User: The site on YceD, the large ribosomal RNA subunit accumulation protein, mixes acidic side chains, exposed backbone and hydrophobic patches. How can a 64-residue minibinder cover the greasy parts while satisfying polar groups that would otherwise face water?

Target: MLDQLPELIDPVVFAERRSHIVGRLGLQRLGRLSDFLFDKEGELQVDLQFYKEGKVPIIEGRIEGNLTLTCQSCMQALAWPVNKAVKIGMVQTIEQADRLEEDFEPMMVADNKMSLPAIIEDEVIISLPDYPRHASACFQSTSTEKLPEPQIEEQEPDNPFSVLAKLKITGDQ

Starting binder: GRREEILRAIEELDAAFQRYVARQERRWRASGGTGPAEIIMKKRIRRLEPVYRRKKAELEALLQ

Computed backbone of the complex, before any changes:
């Protein structure tokens, strides 16, 4: 499979050049995410703009796709749409992280080379539930086939979670 | 002196991390204070906490 994203980047140089990365990243290439997946078929669509805001290198954009997670209650497939906004400020210290505007998440940068797939993977993993499971009793999960709501970046796992959390609250919890 | 500078750096580091934690709590409340948003808040704090602890231990070691 052709990998359409660069593997290693210098994020400061990319920000100085105002690089724009658009491509696809196969789920099979994401080792840490694979621990959550029912199967590794599919890919993420990635659209990232690098730039500087003042002296701070920024990554801003979006990651989209559809994951199939393993439900931790019934061990069956759990559809999980991904539509994650990316707003990252690249910093070297906690004090610099503290000075970022509220909308930006700090990313600690120690080296001039970073794995782009790993950055993308980190952003997806933060949006996942700690214990993925269907919102209701799992033998009832087929009645929730509309659960894969596409959006949900501000509450990605949260908006399926808001539906799932309501069902979890009234169902198994 | 040098010891006093290190103690100030520790205080600044502690304050910066506490402000980051408070910021994540404000974001959680602004999003409606939901359970799913709380999970995200905790993950963000958990991601940064080891970096904070490591830096603090390095500074404390300079006092010994």
């Amino acid at each position: 499979m052709l990998d359409q994203l660069p593997e290693l980047i210098d994020p400061v140089v990319f920000a100085e050049r105002r690089s724009h990365i658009v491509g696809r990243l196969g789920l099979q290439r994401l080792g840490r995410l694979s621990d959550f997946l029912f199967d590794k078929e599919g890919e993420l669509q990635v659209d990232l703009q690098f730039y500087k805001e003042g002296k701070v290198p920024i990554i801003e954009g979006r990651i989209e796709g559809n994951l199939t997670l393993t439900c931790q209650s019934c061990m069956q497939a759990l559809a999980w749409p991904v539509n994650k906004a990316v707003k990252i400020g690249m910093v070297q210290t906690i004090e610099q992280a503290d000075r970022l505007e509220e909308d930006f998440e700090p990313m600690m940068v120690a080296d001039n080379k970073m794995s782009l797939p790993a950055i993308i993977e980190d952003e997806v993993i933060i949006s996942l539930p700690d214990y993925p499971r269907h919102a209701s009793a799992c033998f009832q999960s087929t009645s929730t086939e509309k659960l894969p709501e596409p959006q949900i970046e501000e509450q990605e796992p949260d908006n399926p979670f808001s539906v799932l959390a309501k069902l979890k609250i009234t169902g198994d919890q | 002196g040098r010891r006093e500078e290190i103690l100030r750096a520790i205080e600044e580091l502690d304050a910066a991390f506490q402000r980051y934690v408070a910021r994540q709590e404000r974001r959680w409340r602004a999003s409606g204070g939901t359970g799913p948003a709380e999970i995200i808040m905790k993950k963000r704090i958990r991601r940064l906490e080891p970096v904070y602890r490591r830096k603090k231990a390095e500074l404390e070691a300079l006092l010994q």

Reply: Comparing each mutant with its parent, the best design so far, shows which side chains suit the site. All structures and outcomes here are computed predictions, with no experimental measurement behind them.

User: Binder Ala16 rests against target Glu95 and Asp98. Summarise the consequence of asparagine in place of Ala16.

Reply: Greatly reduced predicted binding. No reliable pose emerges to explain it, though a short polar side chain may be unable to find hydrogen-bond partners here.

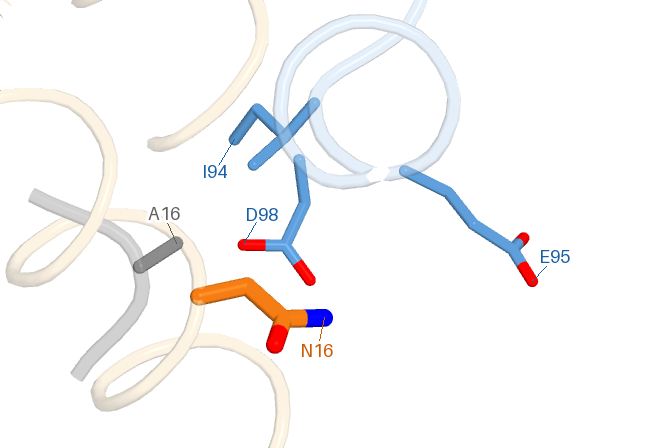
Asparagine in place of Ala16 near target Ile94, Glu95 and Asp98, with the old side chain gray, the new one orange and target residues blue. These views use one predicted model apiece and draw its polar contacts as dashes; the text follows the consensus of the predictions, so the two can differ.

User: Binder Arg23 hydrogen-bonds to the backbone of target Ala97 and Leu100, while binder Pro36 has no consistent partner. True or false: histidine in place of Arg23, with asparagine in place of Pro36, weakens binding.

Reply: True, predicted binding becomes far weaker, with no dependable pose. Histidine may fall short of that backbone, but the two replacements cannot be separated.

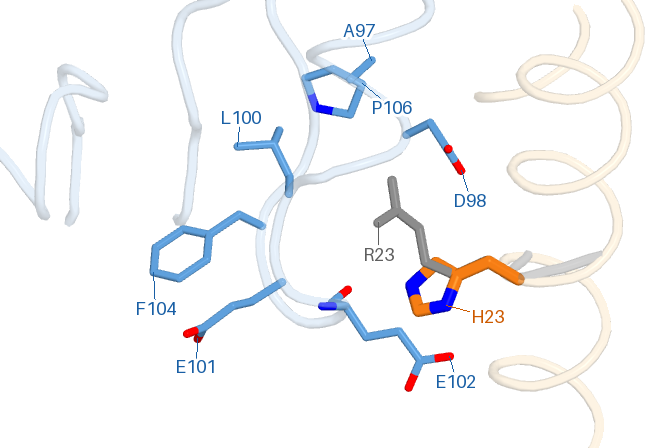
Histidine in place of Arg23, overlaid on the parent's pose near target Ala97, Leu100 and Glu101.

User: Binder Glu5, in the first helix, makes no lasting target contact. Would arginine in place of Glu5 outcompete the parent?

Reply: Plausibly yes: it is predicted to bind better and becomes the parent. Arg5 also lacks a steady partner, but binder Tyr20 now meets target Ala97, and binder Arg23 lies against target Leu100. Added positive charge may suit this acidic site from a distance.

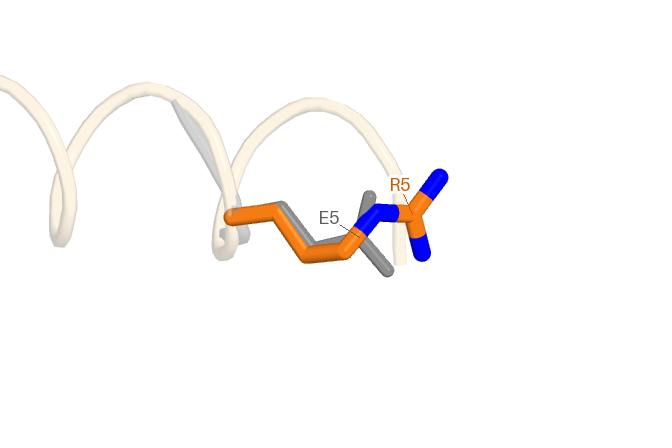
Arginine in place of Glu5, with the old binder overlaid on the new pose and no target residue close enough to draw.

User: Binder Arg26 forms a salt bridge with target Glu102, and Gly33 in the binder's loop grazes target Asp130. Does methionine in place of Arg26, with isoleucine in place of Gly33, help or hurt?

Reply: It hurts predicted binding badly. The binder shifts, Met26 has no stable partner, Ile33 brushes target Ile126, and binder Arg23 loses some contacts. The lost charge pair or the bulkier loop could be responsible.

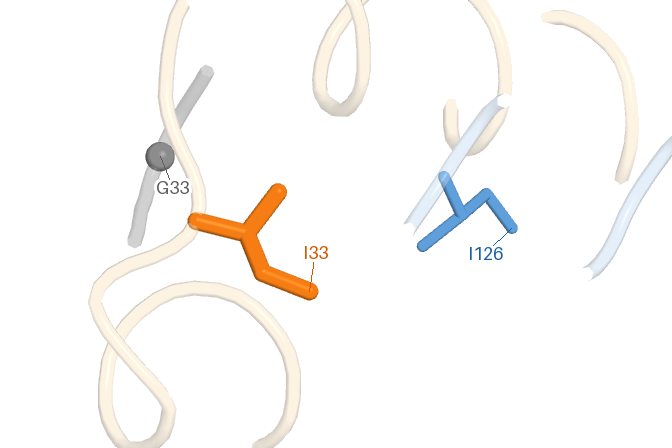
Isoleucine in place of Gly33, near target Ile126.

User: Binder Leu48, in the second helix, sits against target Ile94 and Met108. What does alanine in place of Leu48 do?

Reply: It greatly strengthens predicted binding and is carried forward. Ala48 still touches target Met108, while binder Gln24 trades its hydrogen bond to target Glu105 for one to the backbone of target Pro106. The smaller side chain probably lets the helices settle more comfortably.

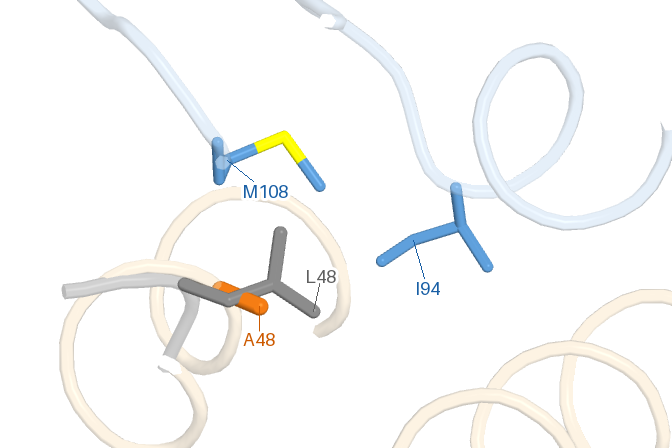
Alanine in place of Leu48, near target Ile94 and Met108.

User: Binder Arg27 and Arg44 form salt bridges with target Glu105 and Glu123, respectively. With lysine in place of Arg27 and tyrosine in place of Arg44, does the mutant bind more tightly?

Reply: No, it is expected to bind far less tightly. Lys27 reaches the backbone of target Glu102, and Tyr44 meets target Glu105 and Phe161. The pose moves and binder Pro36, Ala37 and Ile40 lose contacts, suggesting that the second helix is unseated.

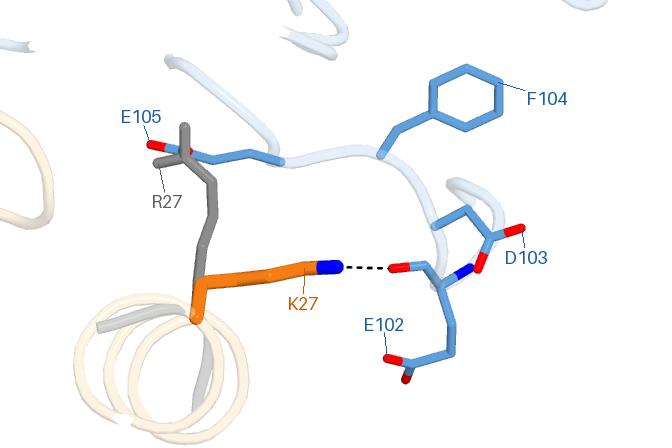
Lysine in place of Arg27 near target Glu102 and Glu105, with the old binder overlaid on the new pose.

User: Binder Leu13 touches target Ile94. Summarise the effect of isoleucine in place of Leu13.

Reply: Essentially unaltered predicted binding, so the parent stays. Ile13 touches target Ile94 and Glu95, and a similar hydrophobic side chain apparently serves equally well.

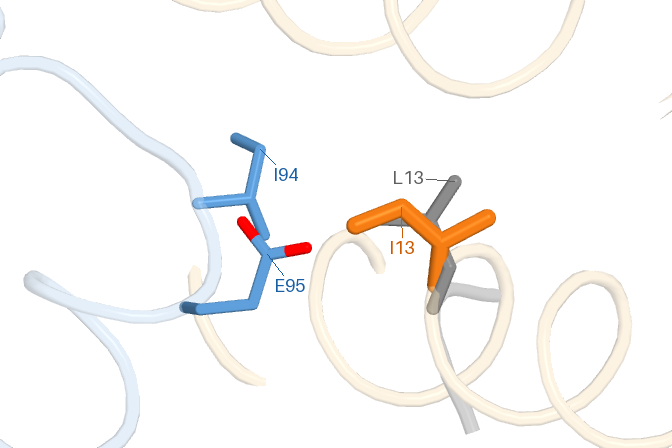
Isoleucine in place of Leu13, near target Ile94 and Glu95.

User: Binder Ile40 nestles against target Asp122, Ile125 and Ile126. True or false: arginine in place of Ile40 weakens binding.

Reply: True, modelled binding becomes much weaker. Arg40 pairs with target Glu105 in a shifted pose, and binder Pro36 leaves target Phe36 and Leu128. The salt bridge seems a poor trade for that hydrophobic fit.

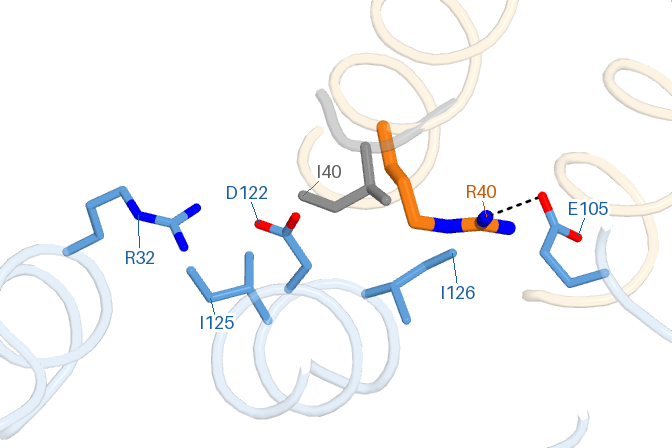
Arginine in place of Ile40, near target Glu105, Asp122, Ile125 and Ile126.

User: Binder Arg44 pairs with target Glu123. Would isoleucine in place of Arg44 outcompete the parent?

Reply: No, it is predicted to lose by a wide margin. Ile44 only skims target Ile126, and the binder moves, costing its Thr34 and Pro36 contacts. Arginine's reach and charge probably help position this helix.

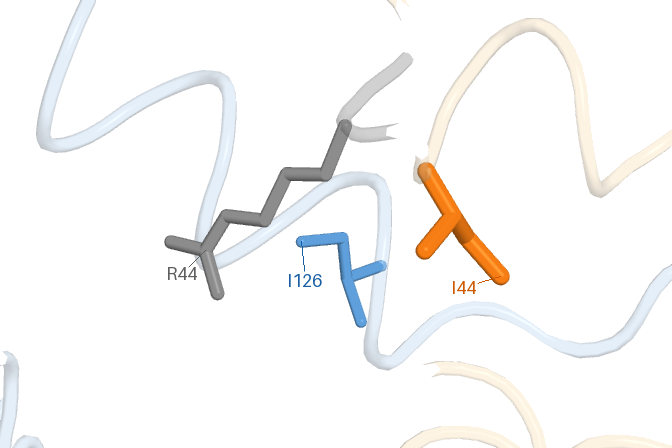
Isoleucine in place of Arg44 near target Ile126, with the old binder overlaid on the new pose.

User: Binder Arg23 now hydrogen-bonds to the target backbone at Ala97, Leu100, Glu101 and Phe104, and lies against target Leu100 and Pro106. Does methionine in place of Arg23 help or hurt?

Reply: It severely hurts predicted binding, leaving no trustworthy pose. Methionine is long and flexible but its side chain cannot donate hydrogen bonds to backbone carbonyls, which likely explains the loss.

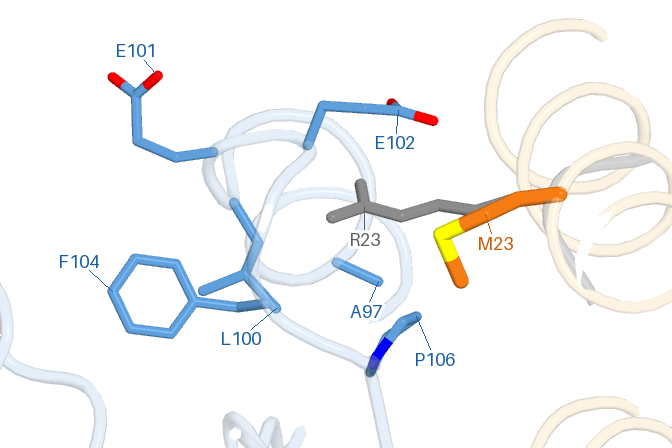
Methionine in place of Arg23, overlaid on the parent's pose near target Ala97, Leu100, Glu101 and Phe104.

User: Starting from those same contacts, what does tryptophan in place of Arg23 do?

Reply: It sharply weakens predicted binding, again without a reliable pose. A rigid ring presumably cannot reproduce arginine's spread of hydrogen-bond donors.

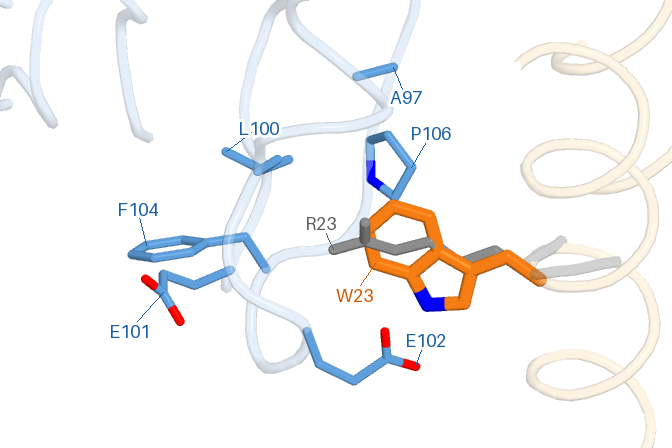
Tryptophan in place of Arg23, overlaid on the parent's pose near target Leu100, Phe104 and Pro106.

User: Binder Tyr20 covers target Ala97 and Pro106, while binder Lys43 pairs with target Asp122 near target Arg32. Does phenylalanine in place of Tyr20, with leucine in place of Lys43, give tighter binding?

Reply: No, predicted binding is about as tight, and the parent stays. Phe20 keeps the ring contacts, suggesting that the hydroxyl is dispensable. Leu43 makes only glancing contact, but binder Arg47 picks up target Asp122, perhaps compensating.

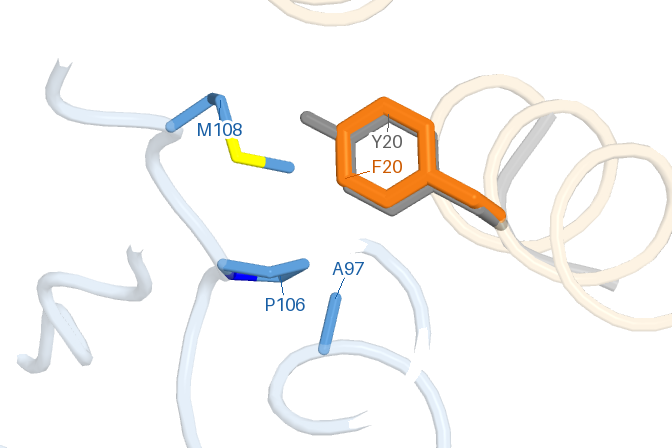
Phenylalanine in place of Tyr20, near target Ala97, Pro106 and Met108.

User: Binder Ala16 touches target Asp98, and binder Arg47 grazes target Met108. Summarise the consequence of glutamine in place of Ala16 with glutamate in place of Arg47.

Reply: Enhanced predicted binding, and both replacements enter the parent. Gln16 lies along target Glu95 and Asp98, Glu47 remains peripheral, and binder Arg44 switches from target Glu123 to Asp122. Glutamine's extra length may fit where asparagine did not, but neither replacement can be credited alone.

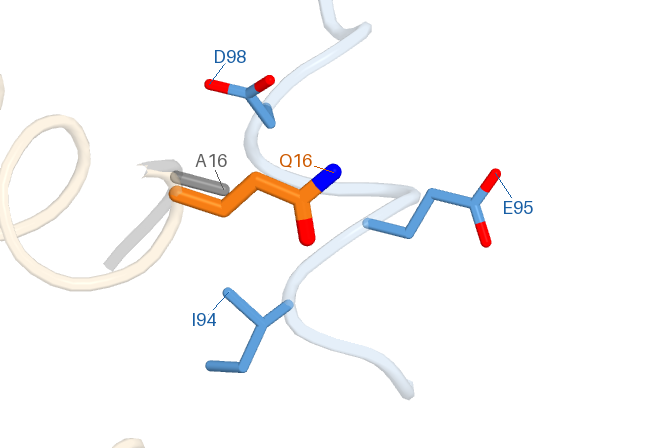
Glutamine in place of Ala16, near target Ile94, Glu95 and Asp98.

User: Binder Leu13 still touches target Ile94. True or false: histidine in place of Leu13 weakens binding.

Reply: False; predicted binding barely shifts, and the parent is retained. His13 also rests on target Ile94, so this position appears tolerant.

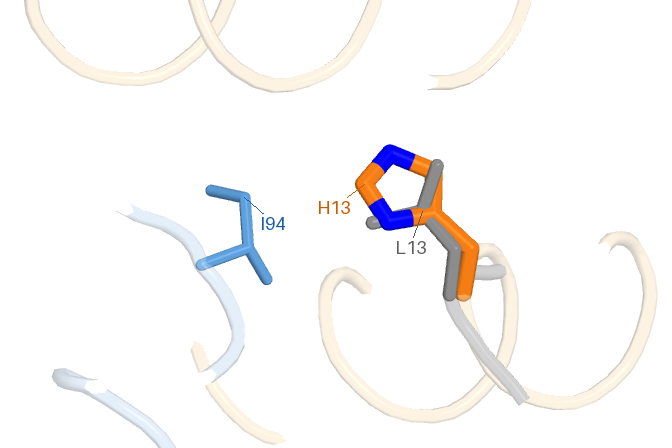
Histidine in place of Leu13, near target Ile94.

User: Binder Arg27 now leans against target Glu105. Would valine in place of Arg27 outcompete the parent?

Reply: Plausibly not; they look evenly matched in the predictions, so Arg27 stays. Valine keeps that contact, suggesting that charge is optional here. Binder Arg26 also loses its salt bridge to target Glu102 without evident cost.

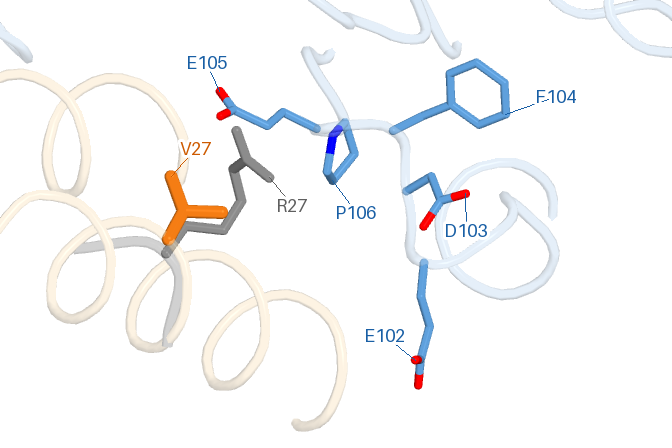
Valine in place of Arg27, near target Glu102 and Glu105.

User: Binder Glu12 sits near the like-charged target Asp98, and the backbone of binder Gly35 hydrogen-bonds to target Asp130. Does lysine in place of Glu12, with serine in place of Gly35, help or hurt?

Reply: Neither, by prediction, and the parent stands. Lys12 has no steady partner, while Ser35 adds a hydrogen bond to target Asp130. Binder Arg44 loses its salt bridge to target Glu105, possibly offsetting any benefit.

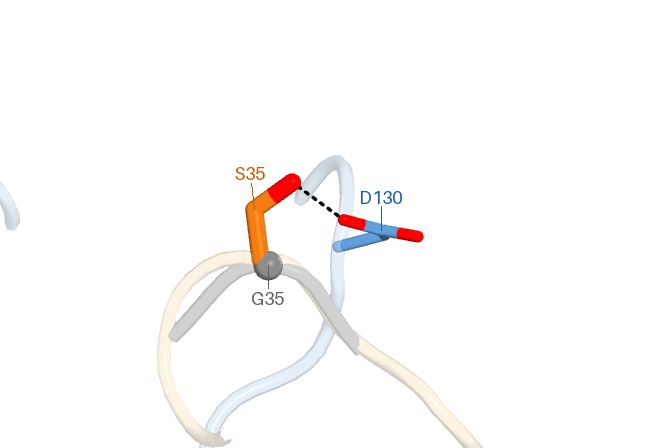
Serine in place of Gly35, near target Asp130.

User: Binder Gly33 lightly brushes target Asp130. What does leucine in place of Gly33 do?

Reply: Nothing notable; predicted binding holds steady, and glycine stays. Leu33 makes the same faint contact. The loop apparently accepts some bulk, though this does not settle what isoleucine did in the earlier parent.

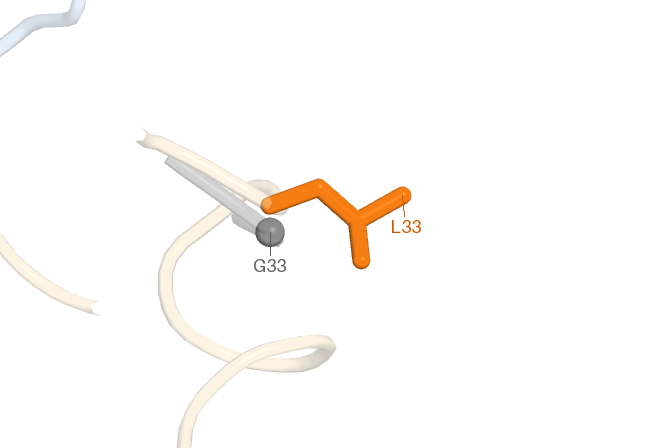
Leucine in place of Gly33, with no target residue close enough to draw.

User: Binder Arg44 pairs with target Glu105 and Asp122 and touches target Met107, while binder Tyr52 meets target Ile94. Does lysine in place of Arg44, with isoleucine in place of Tyr52, give tighter binding?

Reply: No, predicted binding is less tight. Lys44 keeps target Glu105 and reaches the backbone of target Pro106, but gives up target Asp122. Ile52 still meets target Ile94, although binder Leu13 and Phe17 no longer do. Either loss could matter.

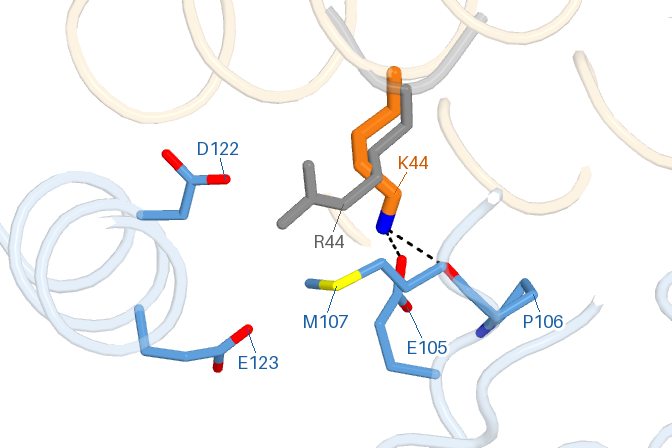
Lysine in place of Arg44, near target Glu105, Pro106, Met107 and Asp122.

User: Binder Arg19 pairs with target Asp98, and binder Arg23 holds the target backbone around Leu100. Summarise the effect of leucine in place of Arg19 with methionine in place of Arg23.

Reply: Reduced predicted binding. Leu19 scarcely reaches target Asp98, and Met23 retains only target Pro106. The lost backbone hydrogen bonds probably contribute, given methionine's earlier result, but Arg19's share is unresolved.

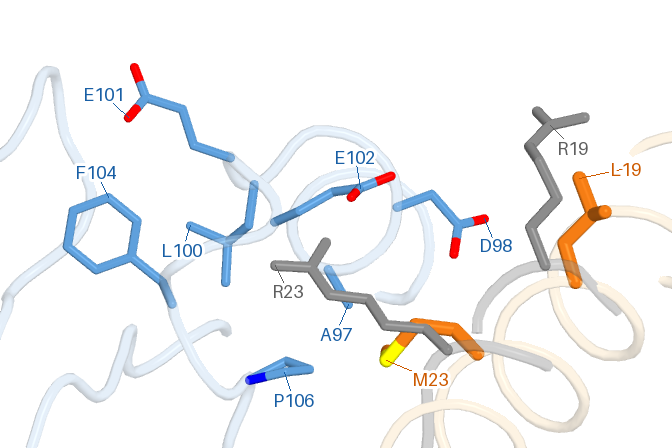
Leucine in place of Arg19 and methionine in place of Arg23, near target Asp98, Leu100 and Pro106.

User: Which design is best overall?

Reply: The one with arginine in place of Glu5, glutamine in place of Ala16, glutamate in place of Arg47 and alanine in place of Leu48. It is predicted to bind far better than the starting binder, with a confidently modelled interface.

Its sequence is: GRRERILRAIEELDAQFQRYVARQERRWRASGGTGPAEIIMKKRIREAEPVYRRKKAELEALLQ

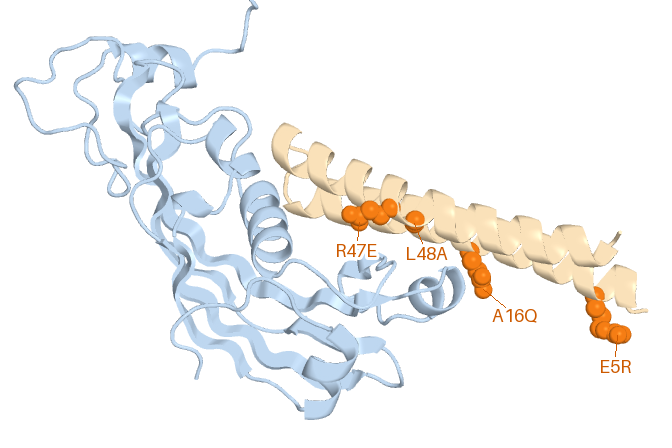
The whole final complex, with the target pale blue, the binder pale orange and side chains that differ from the start as orange spheres.

User: What does this target want from a binder?

Reply: The predictions favor arginine at binder position 23 to hydrogen-bond with the target's exposed backbone, arginine at 44 to reach its acidic side chains, and hydrophobic Ile40, alongside binder Pro36, on the patch around target Ile125. They also favor a small side chain at binder position 48 beside target Met108, and arginine over glutamate at binder position 5. Binder Gln16 and Glu47 are supported only as a pair.

Either tyrosine or phenylalanine appears to serve at binder position 20, and positions 13, 27 and 33 tolerate some variety. The predictions argue against asparagine at 16, methionine or tryptophan at 23, arginine at 40 and isoleucine at 44, and against gaining new contacts at the price of dislodging the start of the binder's second helix.